Researcher: A histidine lies among leucines and a phenylalanine on a helical face of our target, a DUF892 family protein from Flavobacterium sp. The binder is a nanobody, numbered sequentially along its chain.

Target: MITTKNNQPNQNKTDNSFQKHIESKNCNAFLDELIDIYNSEKNLNVTLPEMIKNAHDTETEKALTTHLKFTQEHIKRLEDFFVSINQPVN

Starting nanobody: QVQLVESGGGLVQAGGSLRLSCAASGFTSNNLIMHWYRQAPGKEREWVAAITVGSGVTHYADSVKGRFTISRDNAKNTVYLQMNSLKPEDTAVYYCNVLDLRSRTGARSYWGQGTQVTVSA

Co-folded model of the target and the binder:
């Protein structure tokens, strides 16, 4: 499983590496990266609805709406993950 | 002024790999979300993957997670889709789409012409 990261720091690694990195300092860097992603997604969740409301054409409105849906689903998955490891996101 | 050019499609056997490219030009904004969509014959166009310029946040459809990787060349507005472990159901025309979010009132979507991917059994 690969998280939705910009730089994909560990290309070709599988889900088994997640278990090990949670137990080490690599876990802290990974969590910091997820928090950065979360904050970016939260910001987009605030701005996309206004862009949708003001969209100039149907294709733009649909593309924005599609992306908002995936942004919101991603936020939910990240929040569930943080709860599962007792990491408050505030 | 805005141009999107897809390339890299072709015919490949199941289990194989292809790398698609979308070269984007004419954009002056860094506030872009770049997408791949695909459309199989007789089906509706479906979203595949997205990458947000700047933050680099990526999203994937469930059907392609773990097999496809979207990435971007930061020096140029070129987005890539690395497609591994290809299956016959991945056969489709793949389209590049760019959402230019430039402002809350000026957002605009652009489409490329598509590139054919055919995966034989």
């Amino acid at each position: 499983m690969i998280t939705t990261k910009n730089n994909q720091p560990n290309q070709n690694k599988t889900d088994n590496s997640f278990q090990k990195h949670i137990e080490s300092k690599n876990c802290n860097a990974f969590l910091d990266e997820l928090i950065d992603i979360y904050n970016s997604e939260k910001n987009l969740n605030v701005t996309l609805p206004e862009m949708i409301k003001n969209a100039h054409d149907t294709e733009t409105e649909k593309a924005l709406t599609t992306h908002l849906k995936f942004t919101q689903e991603h936020i939910k998955r990240l929040e569930d993950f943080f709860v599962s490891i007792n990491q408050p996101v505030n | 002024q805005v141009q999107l050019v897809e390339s890299g499609g072709g015919l490949v056997q199941a289990g194989g790999s292809l790398r698609l490219s979308c070269a984007a030009s004419g954009f002056t904004s860094n506030n872009l979300i770049m997408h791949w969509y695909r459309q199989a014959p007789g089906k509706e166009r479906e979203w595949v993957a997205a990458i947000t310029v700047g933050s680099g946040v990526t999203h994937y459809a469930d059907s392609v997670k773990g097999r496809f990787t979207i990435s971007r060349d930061n020096a140029k507005n070129t987005v890539y889709l690395q497609m591994n472990s290809l299956k016959p159901e991945d056969t489709a025309v793949y389209y590049c789409n760019v959402l230019d979010l430039r402002s809350r009132t000026g957002a605009r979507s652009y489409w490329g012409q598509g590139t054919q991917v055919t995966v034989s059994a």

How does it sit?

Modeller: Every structure and binding effect here is a computed prediction, with nothing measured. The binder's CDR1 meets that histidine, target His67. CDR2 lies over target Ile37, Glu41, Phe70 and His74, while CDR3 covers the region around target Met51 and Leu64.

Researcher: Take the swap G106Q in CDR3, where the glycine has no steady target contact.

Modeller: That is a predicted gain, so it carries forward. Gln106 only brushes target Met51, Asn54 and His56, but binder Ala107 now rests on Met51. Binder Thr105 moves its backbone hydrogen bond from His56 to Asn54, and binder Arg104 loosens from target Glu50. Replacing a flexible glycine may reseat the loop.

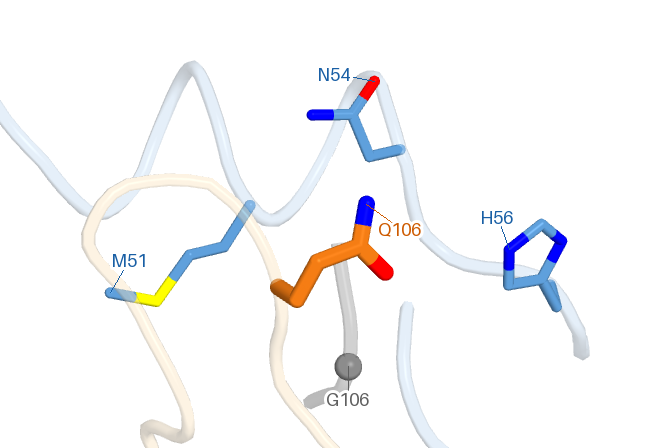
G106Q beside target Met51, Asn54 and His56, with the old side chain gray, the new one orange and target residues blue. In every panel, a dashed line is a polar contact in that particular model; some don't hold up in repeat predictions, and the text doesn't count them.

Researcher: What about T52F, V57A and Q106G together? Thr52 grazes target Leu44 and His67, Val57 rests on target Ile37, and Gln106 has those light contacts.

Modeller: The variant is far less likely to bind, by the model, and has no reliable pose. It adds bulk near His67, trims a hydrophobic contact and undoes the earlier gain; any could contribute.

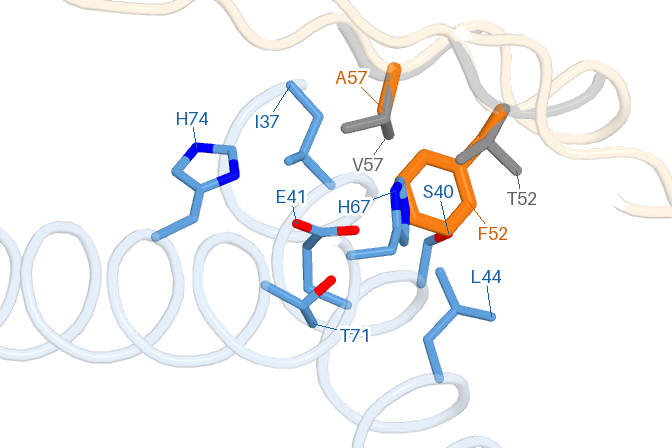
T52F and V57A laid onto the earlier pose, near target Ile37, Glu41, Leu44 and His67.

Researcher: And I33M in CDR1? The isoleucine sits against target Leu44 and His67.

Modeller: It is predicted to weaken binding, so Ile33 stays. Methionine reaches the same residues, but binder His59 loses its hydrogen bond to target Glu41. A longer, more flexible side chain may seat the nanobody differently.

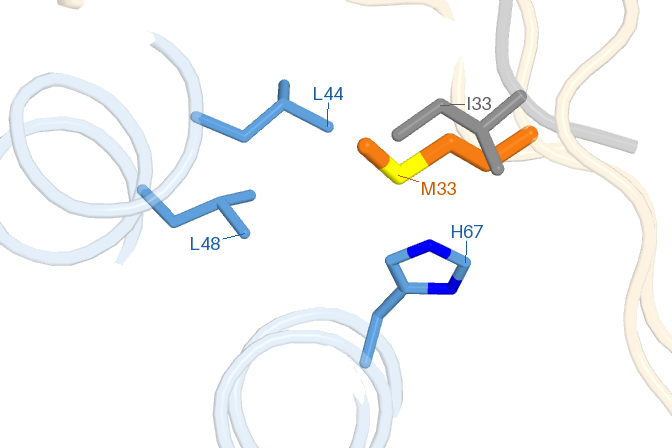
I33M with target Leu44, Leu48 and His67.

Researcher: Consider M34T, R104E and T105S. Met34 has no steady target contact, Arg104 skims target Thr47, Glu50 and Met51, and Thr105 has its backbone bond to target Asn54.

Modeller: This variant is more likely to bind, by the model, and becomes the best design so far. Thr34 still makes no steady contact, and Glu104 remains peripheral. Ser105 keeps the bond and leans on target Glu50. Binder His35 gains contact with target Ala63, binder Ser55 hydrogen-bonds to target Ser40, and binder Lys65 is no longer near the like-charged target Arg77. The fit may improve broadly, but no single swap can take credit.

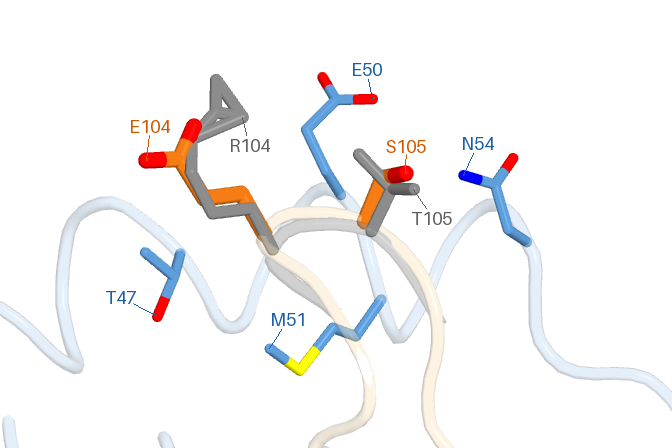
T105S and R104E with target Thr47, Glu50, Met51 and Asn54.

Researcher: How do L99S, L101I and E104M fare? Leu99 covers target Ala63 and Leu64, Leu101 meets target Met51, and Glu104 has only glancing contacts.

Modeller: They bring a large predicted loss, with no dependable placement. Serine is small and polar, so losing Leu99's hydrophobic cover is a plausible cause, though the other swaps may share the blame.

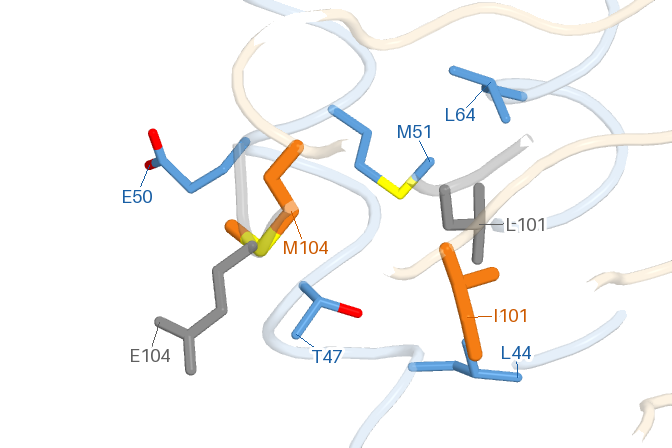
E104M and L101I near target Thr47, Glu50, Met51 and Leu64.

Researcher: Then A107G with S109M? Ala107 nestles against target Met51 and Leu64, and Ser109 touches and hydrogen-bonds to target Thr60.

Modeller: The pair is predicted to weaken binding greatly. Gly107 leaves Leu64 and only grazes Met51 and Thr60, while Met109 touches Thr60 without the bond. Binder His35 and Leu99 both lose target Ala63, and binder Ser55 loses its bond. The small methyl and hydroxyl groups may help hold CDR3 down.

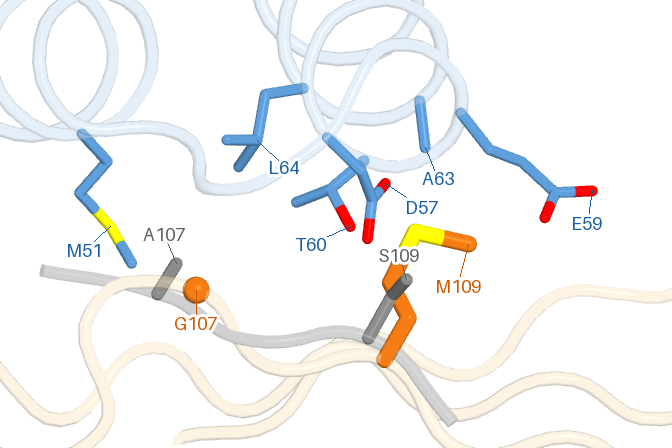
S109M and A107G near target Met51, Thr60, Ala63 and Leu64.

Researcher: Suppose I33Q alone replaces the isoleucine against target Leu44 and His67.

Modeller: The model makes it much less likely to bind and cannot place it with confidence. A polar amide is probably costly to bury beside a leucine. Together with the methionine result, this suggests the position needs both hydrophobicity and a compact shape.

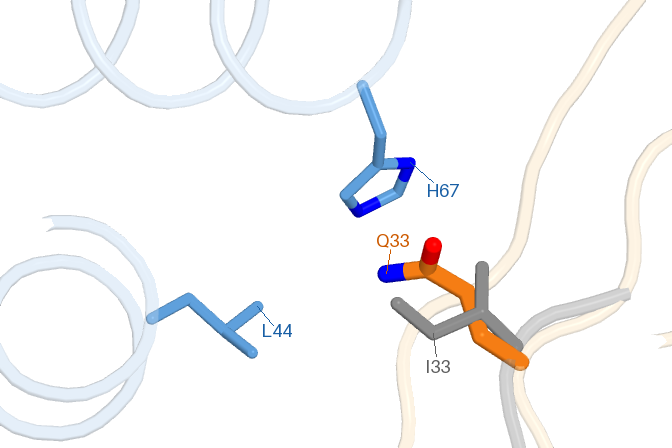
I33Q laid onto the earlier pose, with target Leu44 and His67.

Researcher: What of V57T, T58L and A107V? Val57 lies on target Ile37 and Glu41, Thr58 has no steady contact, and Ala107 meets target Met51 and Leu64.

Modeller: The predicted loss is large, and no trustworthy pose emerges. Threonine puts a hydroxyl into a hydrophobic contact, and valine may overfill alanine's space, but the effects cannot be separated.

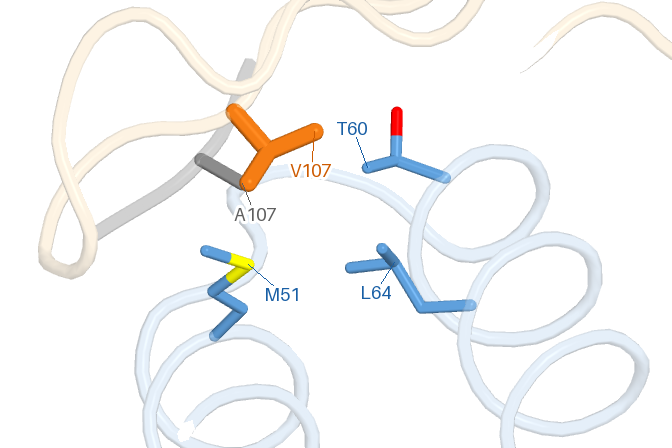
A107V with target Met51, Thr60 and Leu64.

Researcher: And S55F with G56S in CDR2? Ser55 hydrogen-bonds to target Ser40, while Gly56 has no steady contact.

Modeller: That variant is less likely to bind, by the model, and is set aside. Phe55 lies on target Asp36 and Ile37, Ser56 finds no steady partner, and binder Val57 slips off target Glu41. The new ring contacts apparently fail to repay what is lost, and replacing glycine may strain the turn.

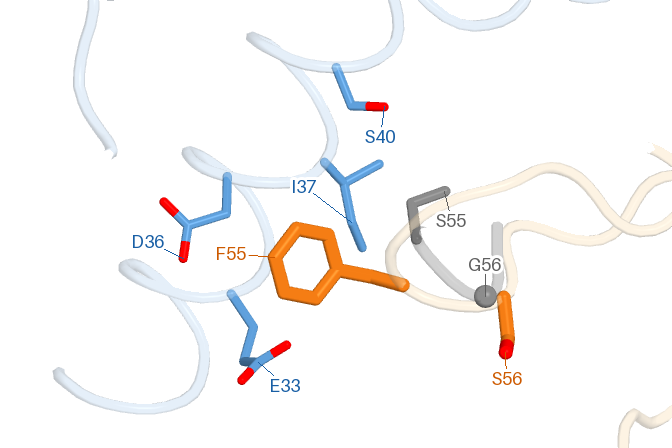
S55F and G56S with target Glu33, Asp36, Ile37 and Ser40.

Researcher: How about V57I with R108W? Val57 rests on target Ile37 and Glu41, and Arg108 just brushes target Thr60.

Modeller: These are predicted to strengthen binding, and both join the best design so far. Ile57 keeps valine's partners and Trp108 settles against target His56, although binder Ser55 loses its bond to target Ser40. A slightly larger branched side chain and a broad aromatic ring could each add buried surface.

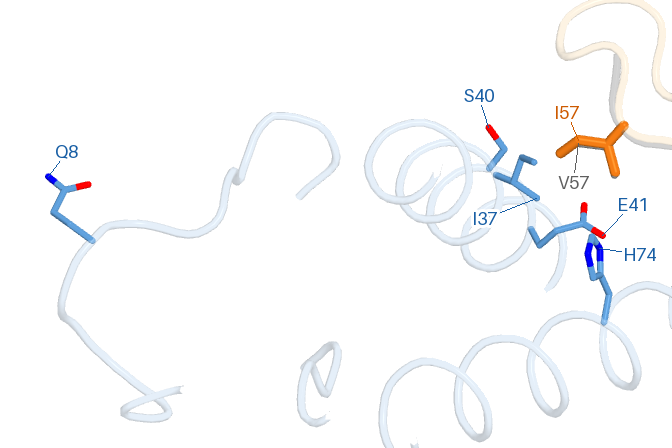
V57I near target Ile37, Ser40, Glu41 and His74.

Researcher: Take I33Y and L99A. Ile33 now contacts target His67, and Leu99 covers target Ala63 and Leu64.

Modeller: Binding is predicted to weaken sharply, with no settled pose. Tyrosine may crowd His67 while alanine leaves a gap over Leu64.

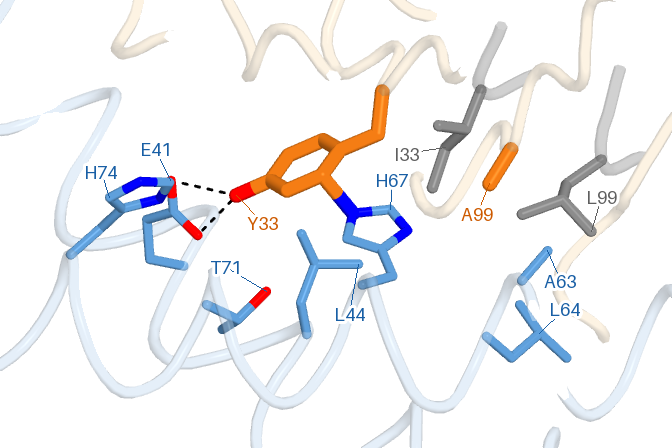
I33Y and L99A near target Leu44, Ala63, Leu64 and His67.

Researcher: What does S103P do? The serine only grazes target Met51.

Modeller: It gives a large predicted loss and no reliable pose. So slight a contact doesn't explain that. Proline restricts the backbone and removes its amide hydrogen, so it may distort CDR3.

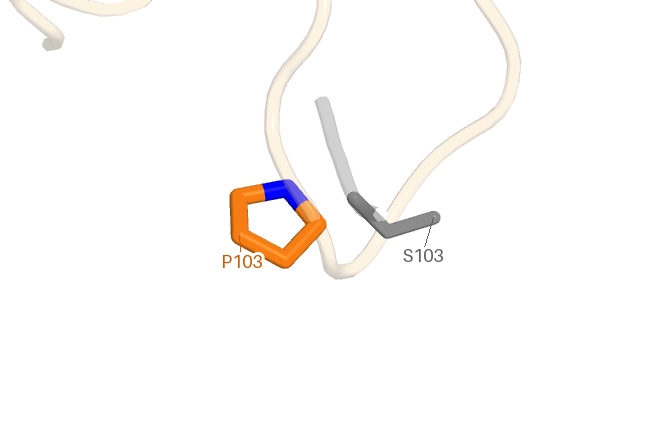
S103P laid onto the earlier pose, with no target residue close enough to be drawn.

Researcher: And H35Y with H59F? His35 touches target Ala63 and His67, hydrogen-bonding to the latter. His59 bonds to target Glu41 and lies against target Phe70 and His74.

Modeller: The variant is far less likely to bind, by the model, and its placement is uncertain. Phenylalanine cannot make histidine's hydrogen bond, and tyrosine puts its polar group farther out. Keeping aromatic rings seems insufficient, though either swap could dominate.

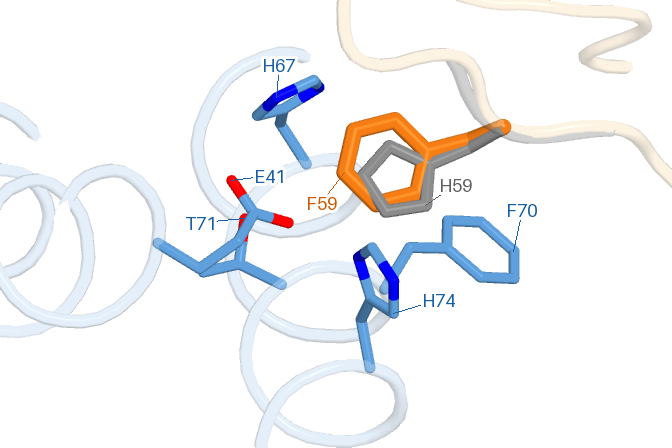
H59F laid onto the earlier pose, near target Glu41, Phe70 and His74.

Researcher: Consider I33Q, H59I and L99Y. Ile33 meets target His67, His59 meets target Glu41, Phe70 and His74, and Leu99 meets target Ala63 and Leu64.

Modeller: That is a heavy predicted loss, without a credible pose. I33Q alone was very damaging in an earlier design, so this says little about the other swaps.

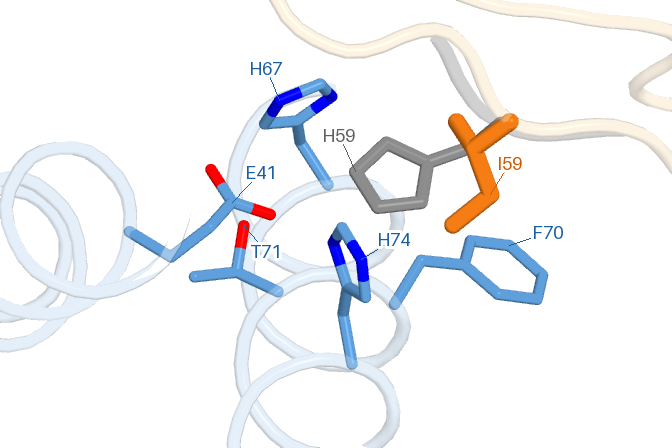
H59I laid onto the earlier pose, near target Glu41, Phe70 and His74.

Researcher: What about I57L, L101S and S103F? Ile57 rests on target Ile37 and Glu41, Leu101 presses on target Met51, and Ser103 skims it.

Modeller: They are predicted to weaken binding severely, and the model finds no firm placement. Serine probably leaves Met51 poorly covered, but leucine's different branching or phenylalanine's bulk could also matter.

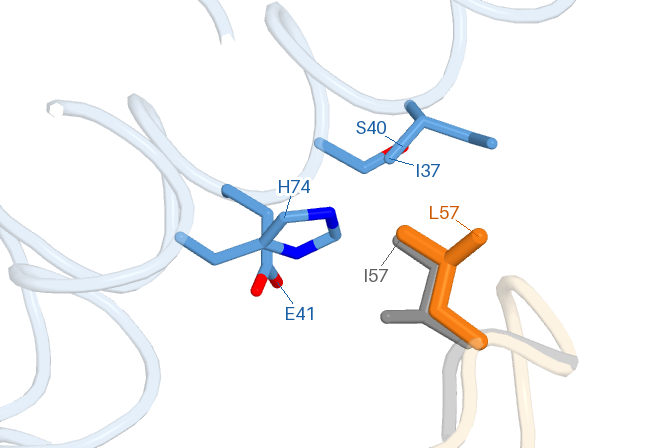
I57L laid onto the earlier pose, with target Ile37, Ser40, Glu41 and His74.

Researcher: Then I57A with W108L? Ile57 covers target Ile37 and Glu41, and Trp108 lies against target His56.

Modeller: The result is a large predicted loss. Ala57 hardly reaches its partners and Leu108 has no steady contact. Binder Ile33 regains target Leu44 and binder His59 bonds to the backbone of target Phe70, but binder Lys65 again nears target Arg77. Shrinking both side chains probably loosens both ends of the interface.

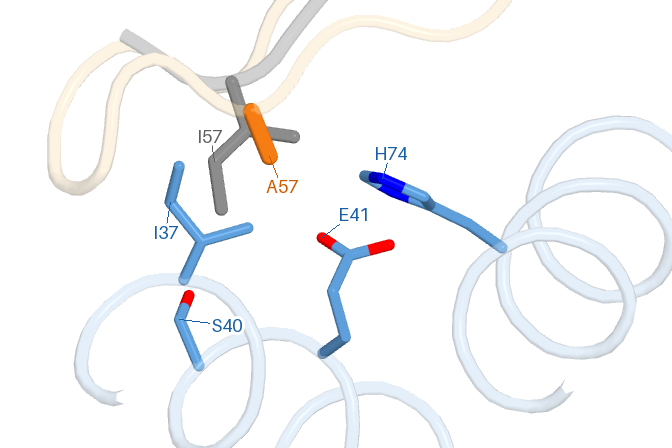
I57A with target Ile37, Ser40, Glu41 and His74.

Researcher: And T52F, E104L and W108R? Thr52 grazes target Leu44 and His67, Glu104 now rests on target Thr47, and Trp108 on target His56.

Modeller: By the model, this variant is much less likely to bind, and no convincing pose appears. It gives up the tryptophan ring, and Phe52 may crowd the central helices. Both variants with T52F fare badly, but neither isolates it.

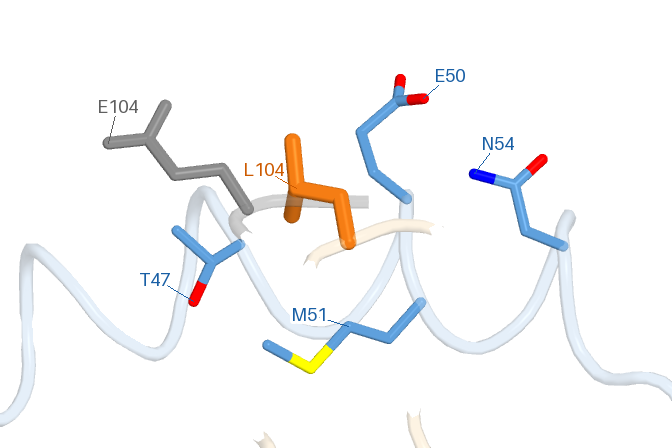
E104L with target Thr47, Glu50, Met51 and Asn54.

Researcher: Which design comes out best overall?

Modeller: The one carrying M34T, V57I, R104E, T105S, G106Q and R108W. It is far more likely to bind than the start, by the model, though its interface is only moderately confident.

Final nanobody: QVQLVESGGGLVQAGGSLRLSCAASGFTSNNLITHWYRQAPGKEREWVAAITVGSGITHYADSVKGRFTISRDNAKNTVYLQMNSLKPEDTAVYYCNVLDLRSESQAWSYWGQGTQVTVSA

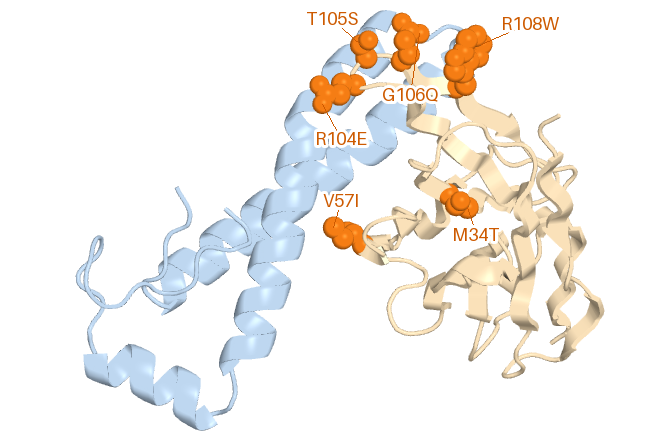
The final complex, with the target pale blue, the binder pale orange and side chains that differ from the start as orange spheres.

Researcher: So what does this target want from a binder?

Modeller: The predictions favor a compact hydrophobic side chain at binder Ile33, beside target His67, and histidines at binder positions 35 and 59 to hydrogen-bond with target His67 and Glu41. Binder Leu99, Leu101 and the small Ala107 cover the hydrophobic patch of target Met51, Ala63 and Leu64. At the edges, they favor branched Ile57 on target Ile37, aromatic Trp108 and polar Gln106 at target His56, and Ser109 bonding to target Thr60. In the framework, binder Trp47 lies on target Thr66 and Phe70, and binder Arg45 forms a salt bridge with target Glu59, though neither was varied.

The clearest things to avoid are methionine or glutamine at binder position 33 and proline at 103. Shrinking the hydrophobic contacts, replacing the histidines or adding bulk at binder position 52 also looks unfavorable, but that evidence comes from combined swaps.